Mutating a nanobody against a DUF3617 family protein

The target is a DUF3617 family protein from Sphingomonadales: MKFSHITLAGICALSAASGAYAIAQGGDLSLLESVERGMWHLRAVGGGPSGAPVNQICVNDPAKLVQIQHGAAACEHYVVRSSATAVTVSYSCKGQGQGLTTIRKESPRLIHIQSQGIRNNAPFSFSVEGRRMSAC

The starting nanobody, numbered sequentially rather than by an antibody scheme: DVQLQESGGGLVQAGGSLRLSCAASGSVNSFNYMGWWRQAPGKEREFVARISRGGSTKLADSVKGRFTISIDSAENTLALQMNRLKPEDTAVYYCFAQWVIDYWGQGTQVTVSS

This is the structural model for those sequences.
């Protein structure tokens, strides 16, 4: 007559939280849908040199404002952050460079664009206020 | 609007020199970089030289050792010194500046006779 020792192995069930491979998907570009098409004047902000130029651009597709430096090129966009008033986009143009652009919308006719990156193996940066003035 | 105006083009014999200048309506120090491109008849526009805001330069291999790019902040101009010119350097030379977008001048003709 011998008592069997049942060793209670406490299995700590570590619930391995399945490591979800987080593919960070930012918001979308819907903020830019309300930005008006037309002729926009761009002015340097934030301490541009004396006599900083005023540009005008014809905006036909507001989504392309994230990649002004690369124009109509086919670039991949990744929305890093979006809100009711701002969007930040990381974009890459195969073999032609990449950038990071933040657009803040104050109204359909008034925006701020900050962008920096690489084009033609050279760094660029700018910060501008854009105002829609007229049709193109 | 940003405006660029080239000057200093002309006719020169092979082995000679020319100096191109480009006046800008905005400060030459406000651009990310400025530069020169050229286009020979029947050919695509090709890169010649650029200078960044920090003074870093790049030249095309075909012009290294012969051409020098510079900015004159006091005169608010971009310059291209072209030495030991060859007939192959014959082209329209365009000033450009990079900031929000690319800005181009009207071009100035350089003709190098043999």
């Amino acid at each position: 007559m011998k008592f069997s020792h049942i060793t209670l192995a406490g299995i700590c069930a570590l619930s391995a939280a399945s490591g979800a491979y987080a593919i960070a998907q930012g918001g979308d570009l819907s903020l830019l849908e309300s930005v008006e098409r037309g002729m926009w004047h761009l002015r340097a902000v934030g301490g541009g040199p004396s006599g900083a130029p005023v540009n005008q651009i014809c905006v036909n597709d507001p989504a392309k404002l994230v990649q002004i430096q690369h124009g109509a090129a086919a670039c991949e966009h990744y929305v890093v952050r979006s809100s009711a008033t701002a969007v930040t986009v990381s974009y890459s143009c195969k073999g032609q460079g990449q950038g990071l652009t933040t657009i803040r919308k104050e109204s359909p006719r008034l925006i701020h664009i900050q962008s920096q990156g690489i084009r033609n193996n050279a760094p660029f940066s700018f910060s501008v206020e854009g105002r829609r003035m007229s049709a193109c | 609007d940003v405006q660029l105006q080239e000057s200093g083009g002309g006719l020169v014999q092979a082995g000679g020199s020319l100096r191109l200048s480009c006046a800008a309506s905005g400060s030459v120090n406000s651009f990310n970089y400025m530069g020169w491109w050229r286009q020979a008849p029947g050919k695509e526009r090709e890169f010649v030289a650029r200078i960044s805001r920090g003074g870093s330069t790049k030249l095309a291999d075909s012009v290294k050792g012969r051409f020098t790019i510079s900015i004159d902040s006091a005169e608010n101009t971009l310059a291209l010194q072209m030495n030991r010119l060859k007939p192959e350097d014959t082209a329209v030379y365009y000033c450009f500046a990079q900031w929000v977008i690319d800005y181009w001048g009207q071009g100035t003709q350089v003709t190098v006779s043999s």

Every structure and outcome here comes from computed predictions, not from measured affinities.

The first candidate puts glutamate in place of Gln98 and isoleucine in place of Val100, both in the nanobody's CDR3. Gln98 and the backbone of Val100 hydrogen-bond to target Gln69, and Val100 rests against target Ile68 and Phe126. Is binding predicted to be more or less avid than for the baseline, the best design so far?

Result: Far less avid, with no reliable pose. Either the new charge or the extra bulk could be responsible.

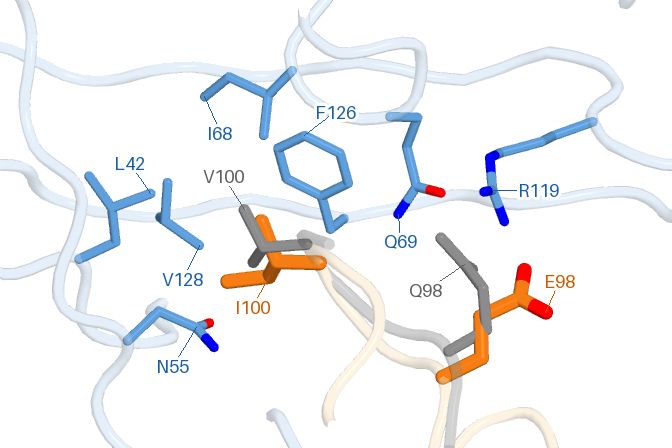
Glu98 and Ile100 near target Ile68, Gln69 and Phe126, with old side chains gray, new ones orange and target residues blue. Throughout, dashed lines are the polar contacts of just the one model drawn; some don't hold up in repeat predictions, and the text doesn't count them.

CDR2's Arg50 only grazes target Asn120, Asn121 and Ala122. How does valine in its place stack up against the baseline?

Result: Behind it in predicted binding. No dependable pose emerges, and such light contacts do little to explain why.

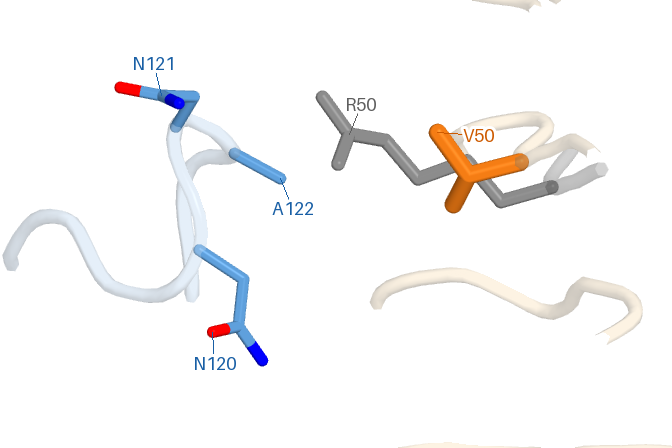
Valine in place of Arg50, with target Asn120, Asn121 and Ala122.

Next come glycine in place of Ser27, a CDR1 residue brushing target Ser50 and Gly51, and tryptophan in place of Tyr103, which lies against target Asn55 and hydrogen-bonds to it. How does this candidate bind?

Result: More weakly than the baseline, the prediction says, and its placement is uncertain. Glycine may loosen the loop, or tryptophan may be too bulky.

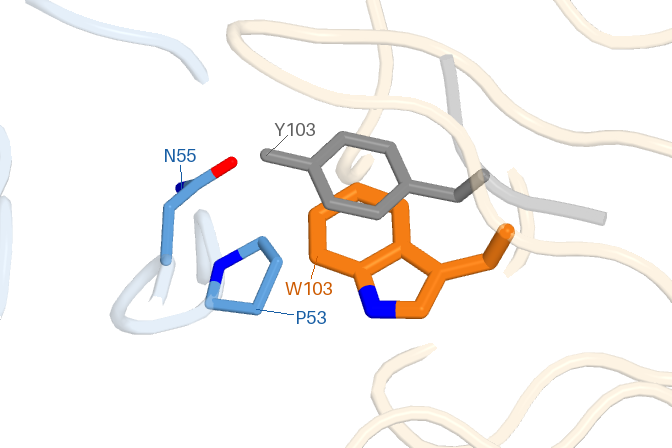
Tryptophan in place of Tyr103, with target Pro53 and Asn55.

Gln98 hydrogen-bonds to target Gln69, while Ile101 sits at the fringe of target Ile68 and Gln69. Is asparagine in place of Gln98, with leucine in place of Ile101, an upgrade?

Result: Yes, a predicted upgrade, and both mutations join the baseline. Asn98 keeps the hydrogen bond, and Leu101 meets target Ile57. A shorter amide may hold the bond with less flexibility, though this pair cannot separate the two effects.

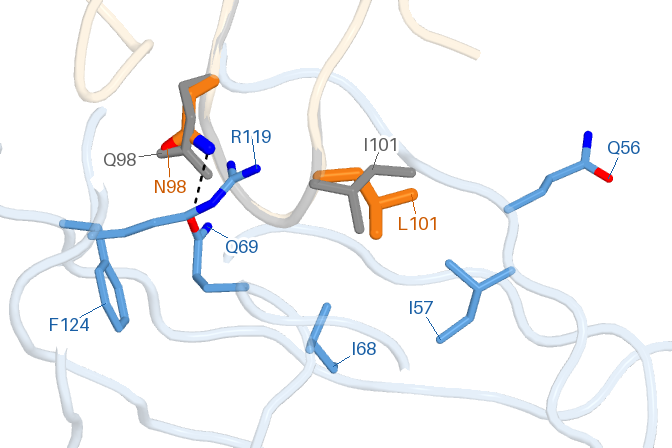
Asn98 and Leu101, with target Ile57, Ile68 and Gln69.

Now take glutamate in place of Asp102, which forms a salt bridge with target Arg119, and glutamine in place of Tyr103, a partner of target Asn55. Should binding hold, rise or fall?

Result: It is expected to rise, and both mutations carry forward. Glu102 keeps the salt bridge and also lies along Arg119, plausibly thanks to its extra carbon, while Gln103 hardly reaches Asn55. Elsewhere, nanobody Tyr33 gains a hydrogen bond to Arg119, and Asp1 gains one to the backbone of target Gln56. Neither mutation can claim sole credit.

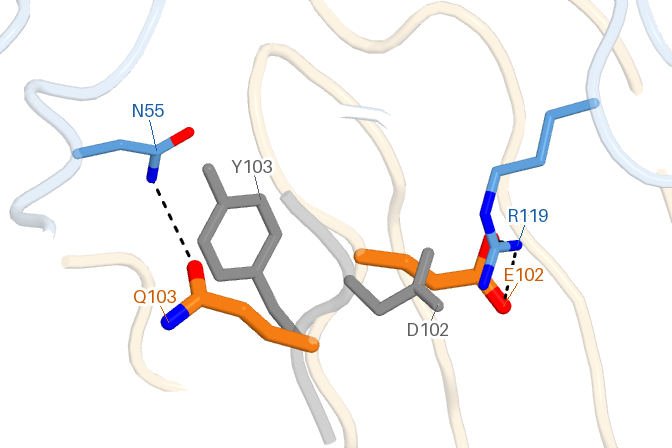
Glu102 and Gln103, with target Asn55 and Arg119.

CDR1's Asn32 nestles against target Phe124 and hydrogen-bonds to the backbone of target Ser125. With isoleucine in its place, is binding more or less avid?

Result: Far less avid by prediction, with no convincing pose. Isoleucine's side chain cannot hydrogen-bond, so this target strand probably needs a polar partner.

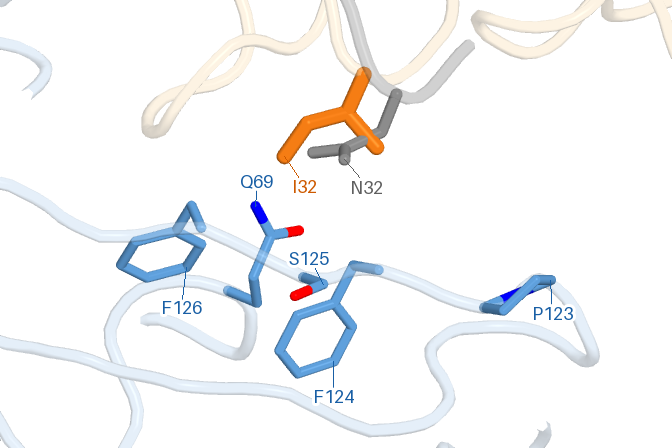
Isoleucine in place of Asn32, with target Phe124 and Ser125.

The baseline's Asn98 hydrogen-bonds to target Gln69. How does serine in its place stack up?

Result: Far behind in the prediction, without a settled pose. Serine may be too short to reach Gln69. Glutamine and asparagine both make the bond, which suggests that a neutral amide suits this spot.

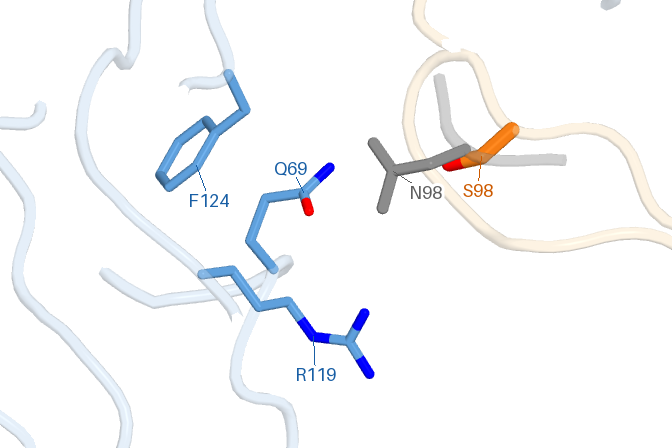
Serine in place of Asn98, with target Gln69, Arg119 and Phe124.

In CDR1, Ser27 now touches target Gly51 and shares a backbone hydrogen bond with it, while Phe31 leans on target Pro53. How does the nanobody bind with histidine in place of Ser27 and alanine in place of Phe31?

Result: More weakly in the model. His27 preserves the Gly51 contacts, but Ala31 makes no lasting contact, and nanobody Asp1 loses its hydrogen bonds to target Val54 and Gln56. Aromatic rings pair well with proline, so removing one is the likelier cause.

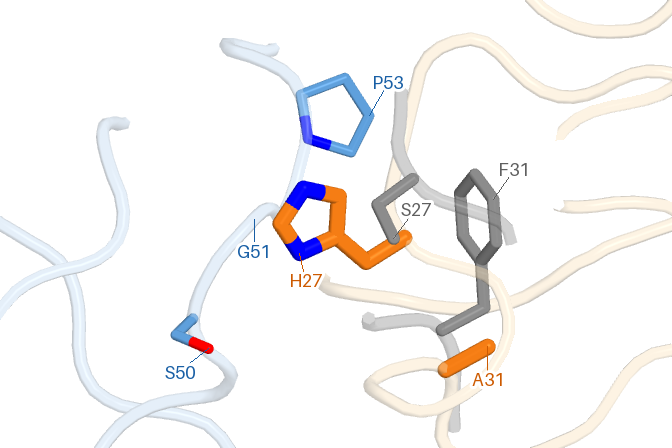
His27 and Ala31, with target Ser50, Gly51 and Pro53.

Another candidate has glycine in place of Ser27, the partner of target Gly51, and tryptophan in place of Tyr33, which hydrogen-bonds to target Arg119 and covers target Ala122. Is this an upgrade?

Result: No, a large predicted downgrade, with no trustworthy pose. Tryptophan lacks tyrosine's hydroxyl and needs more room, but glycine also appears in an earlier setback and may share the blame.

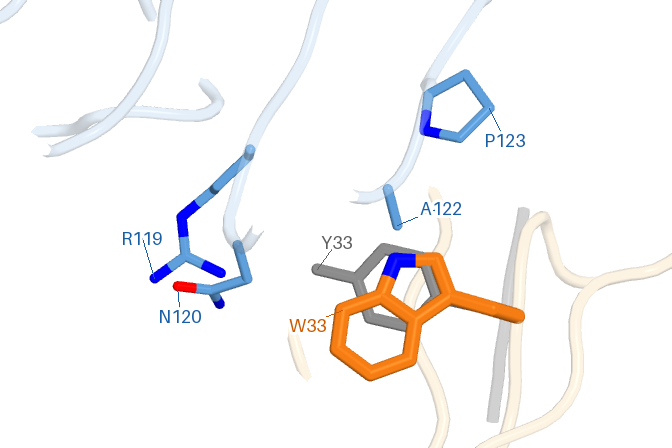
Tryptophan in place of Tyr33, with target Arg119 and Ala122.

Leu101 contacts target Asn55 and Ile57, and Glu102 lies along target Arg119 in a salt bridge. With valine in place of Leu101 and aspartate in place of Glu102, should binding hold, rise or fall?

Result: It is expected to fall. Val101 keeps Asn55 but not Ile57, and Asp102 keeps the salt bridge but not the packing. Nanobody Asp1 and Trp99 each lose a hydrogen bond too. Shortening either side chain may loosen the fit.

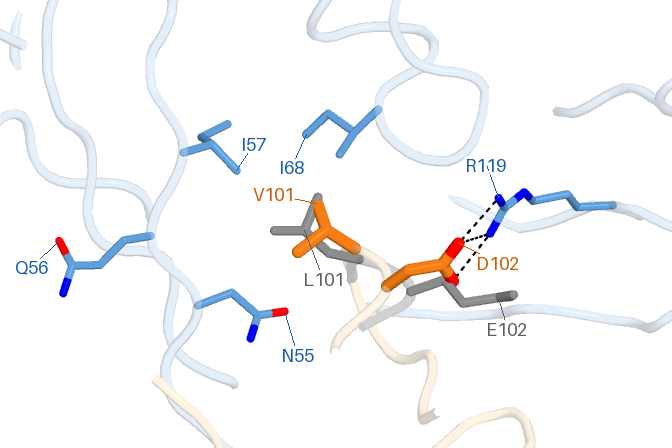
Val101 and Asp102, with target Asn55, Ile57 and Arg119.

Consider methionine in place of Phe31, which rests on target Pro53, and arginine in place of Tyr33, which engages target Arg119 and Ala122. Is binding more or less avid?

Result: Far less avid in the prediction, and the nanobody shifts position. Met31 finds no stable contact. Arg33 hydrogen-bonds to target Gln69 but presses against Arg119, where the two positive charges probably repel. Both changes may contribute.

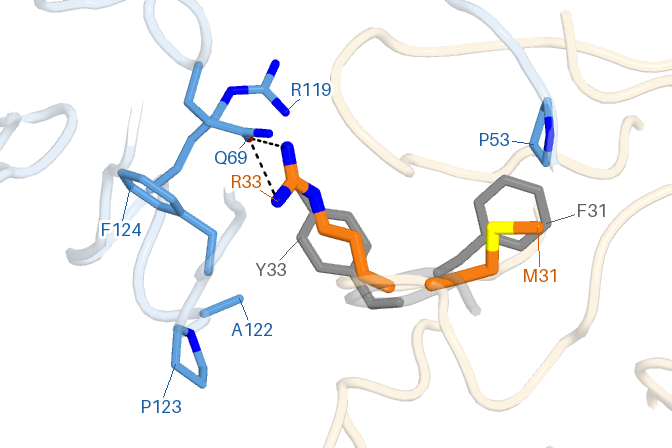
Met31 and Arg33, with target Pro53, Gln69 and Arg119.

Arg50 now sits against target Ala122, and Trp99 fills a hydrophobic patch of target Ala44, Pro49, Ala52, Pro53 and Phe126. How does asparagine in place of Arg50, with aspartate in place of Trp99, stack up?

Result: Far behind in predicted binding, with no clear pose. A small charged group is a poor substitute for a large ring on this patch, although replacing Arg50 with valine alone also hurts.

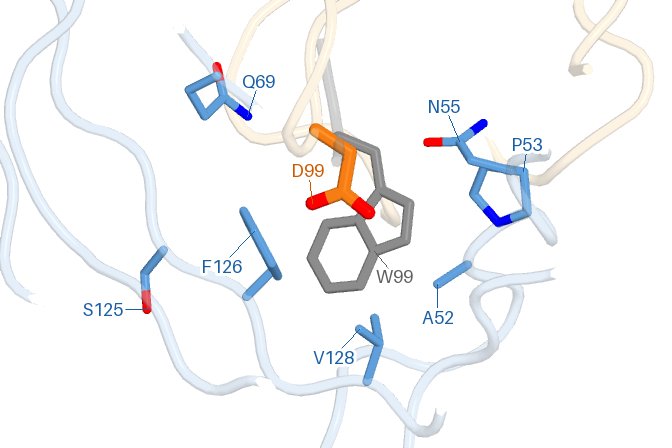
Aspartate in place of Trp99, with target Ala52, Pro53 and Phe126.

CDR1's Gly26 skims target Gly51 and Pro53, while Leu101 contacts target Asn55 and Ile57. How does a candidate bind with arginine in place of Gly26 and valine in place of Leu101?

Result: More weakly, as modelled. Arg26 reaches Pro53, Val101 retains only Asn55, and nanobody Trp99 loses its hydrogen bond to the Pro53 backbone. Valine at 101 features in two setbacks, which makes it suspect, but it is never tested alone.

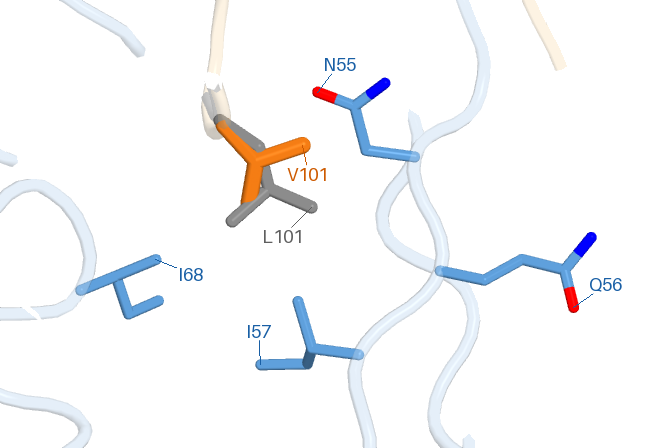
Valine in place of Leu101, with target Asn55 and Ile57.

Glu102 offers target Arg119 both packing and an opposite charge. Is leucine in its place an upgrade?

Result: No, a steep predicted downgrade that leaves the pose in doubt. Leucine has similar bulk but no charge, so the salt bridge appears to be what matters most.

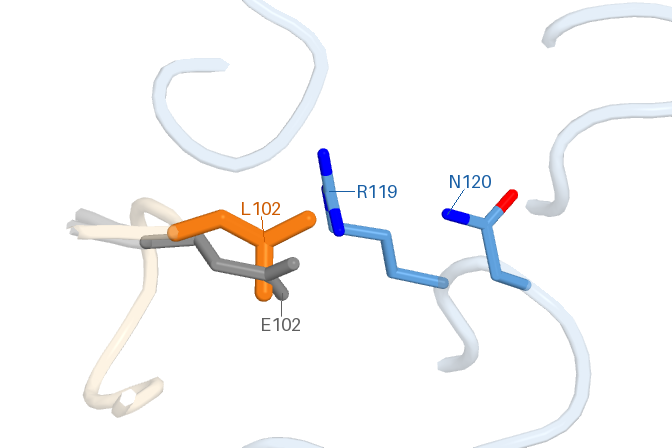
Leucine in place of Glu102, with target Arg119 and Asn120.

Leu101 touches target Asn55 and Ile57, and its backbone hydrogen-bonds to Asn55. With isoleucine in its place, should binding hold, rise or fall?

Result: It is expected to rise, and the starting residue returns to the baseline. Ile101 keeps Asn55 and gives up Ile57, while nanobody Val100 gains target Leu42. The valine candidates show the same local pattern, so these contacts do not explain the gain. In hindsight, Asn98 probably drives the earlier improvement it shares with Leu101.

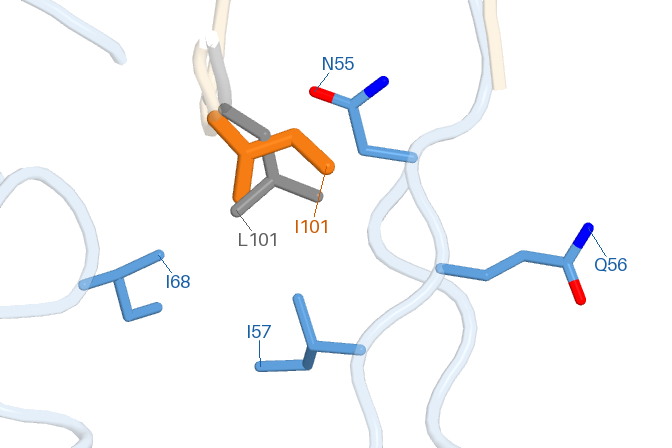
Isoleucine in place of Leu101, with target Asn55 and Ile57.

This candidate is the best overall, with a confident modelled interface and far better predicted binding than the start. It has asparagine in place of Gln98, glutamate in place of Asp102 and glutamine in place of Tyr103: DVQLQESGGGLVQAGGSLRLSCAASGSVNSFNYMGWWRQAPGKEREFVARISRGGSTKLADSVKGRFTISIDSAENTLALQMNRLKPEDTAVYYCFANWVIEQWGQGTQVTVSS

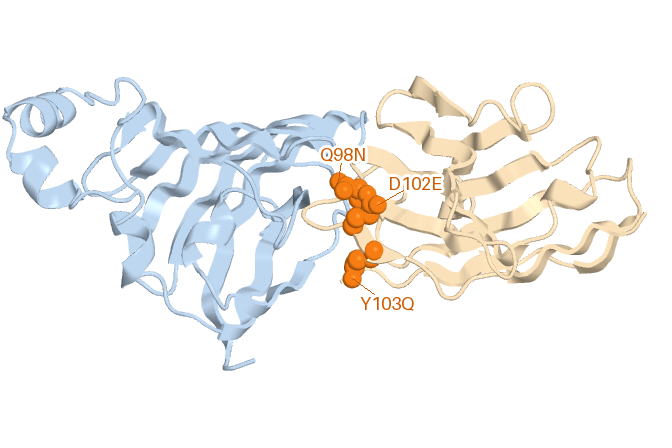
The final complex, with the target pale blue, the nanobody pale orange and side chains that differ from the start as orange spheres.

The predictions favor a hydrophobic center in CDR3, with Trp99 against target Pro53 and Phe126, Val100 against target Leu42 and Ile68, and isoleucine at 101 beside target Asn55. Around it, they favor an amide at 98 for target Gln69, an acid at 102 for target Arg119, and Asn32 for the backbone of target Ser125. The best designs also keep Ser27, the rings of Phe31 and Tyr33, and Arg50, though of these only Arg50 is tested alone.

The predictions argue against replacing the polar partners at 32 and 102 with hydrocarbon side chains, or shrinking 98 to serine. Less certainly, since these mutations come in pairs, they discourage a charge at 99, valine at 101 and a positive charge facing target Arg119.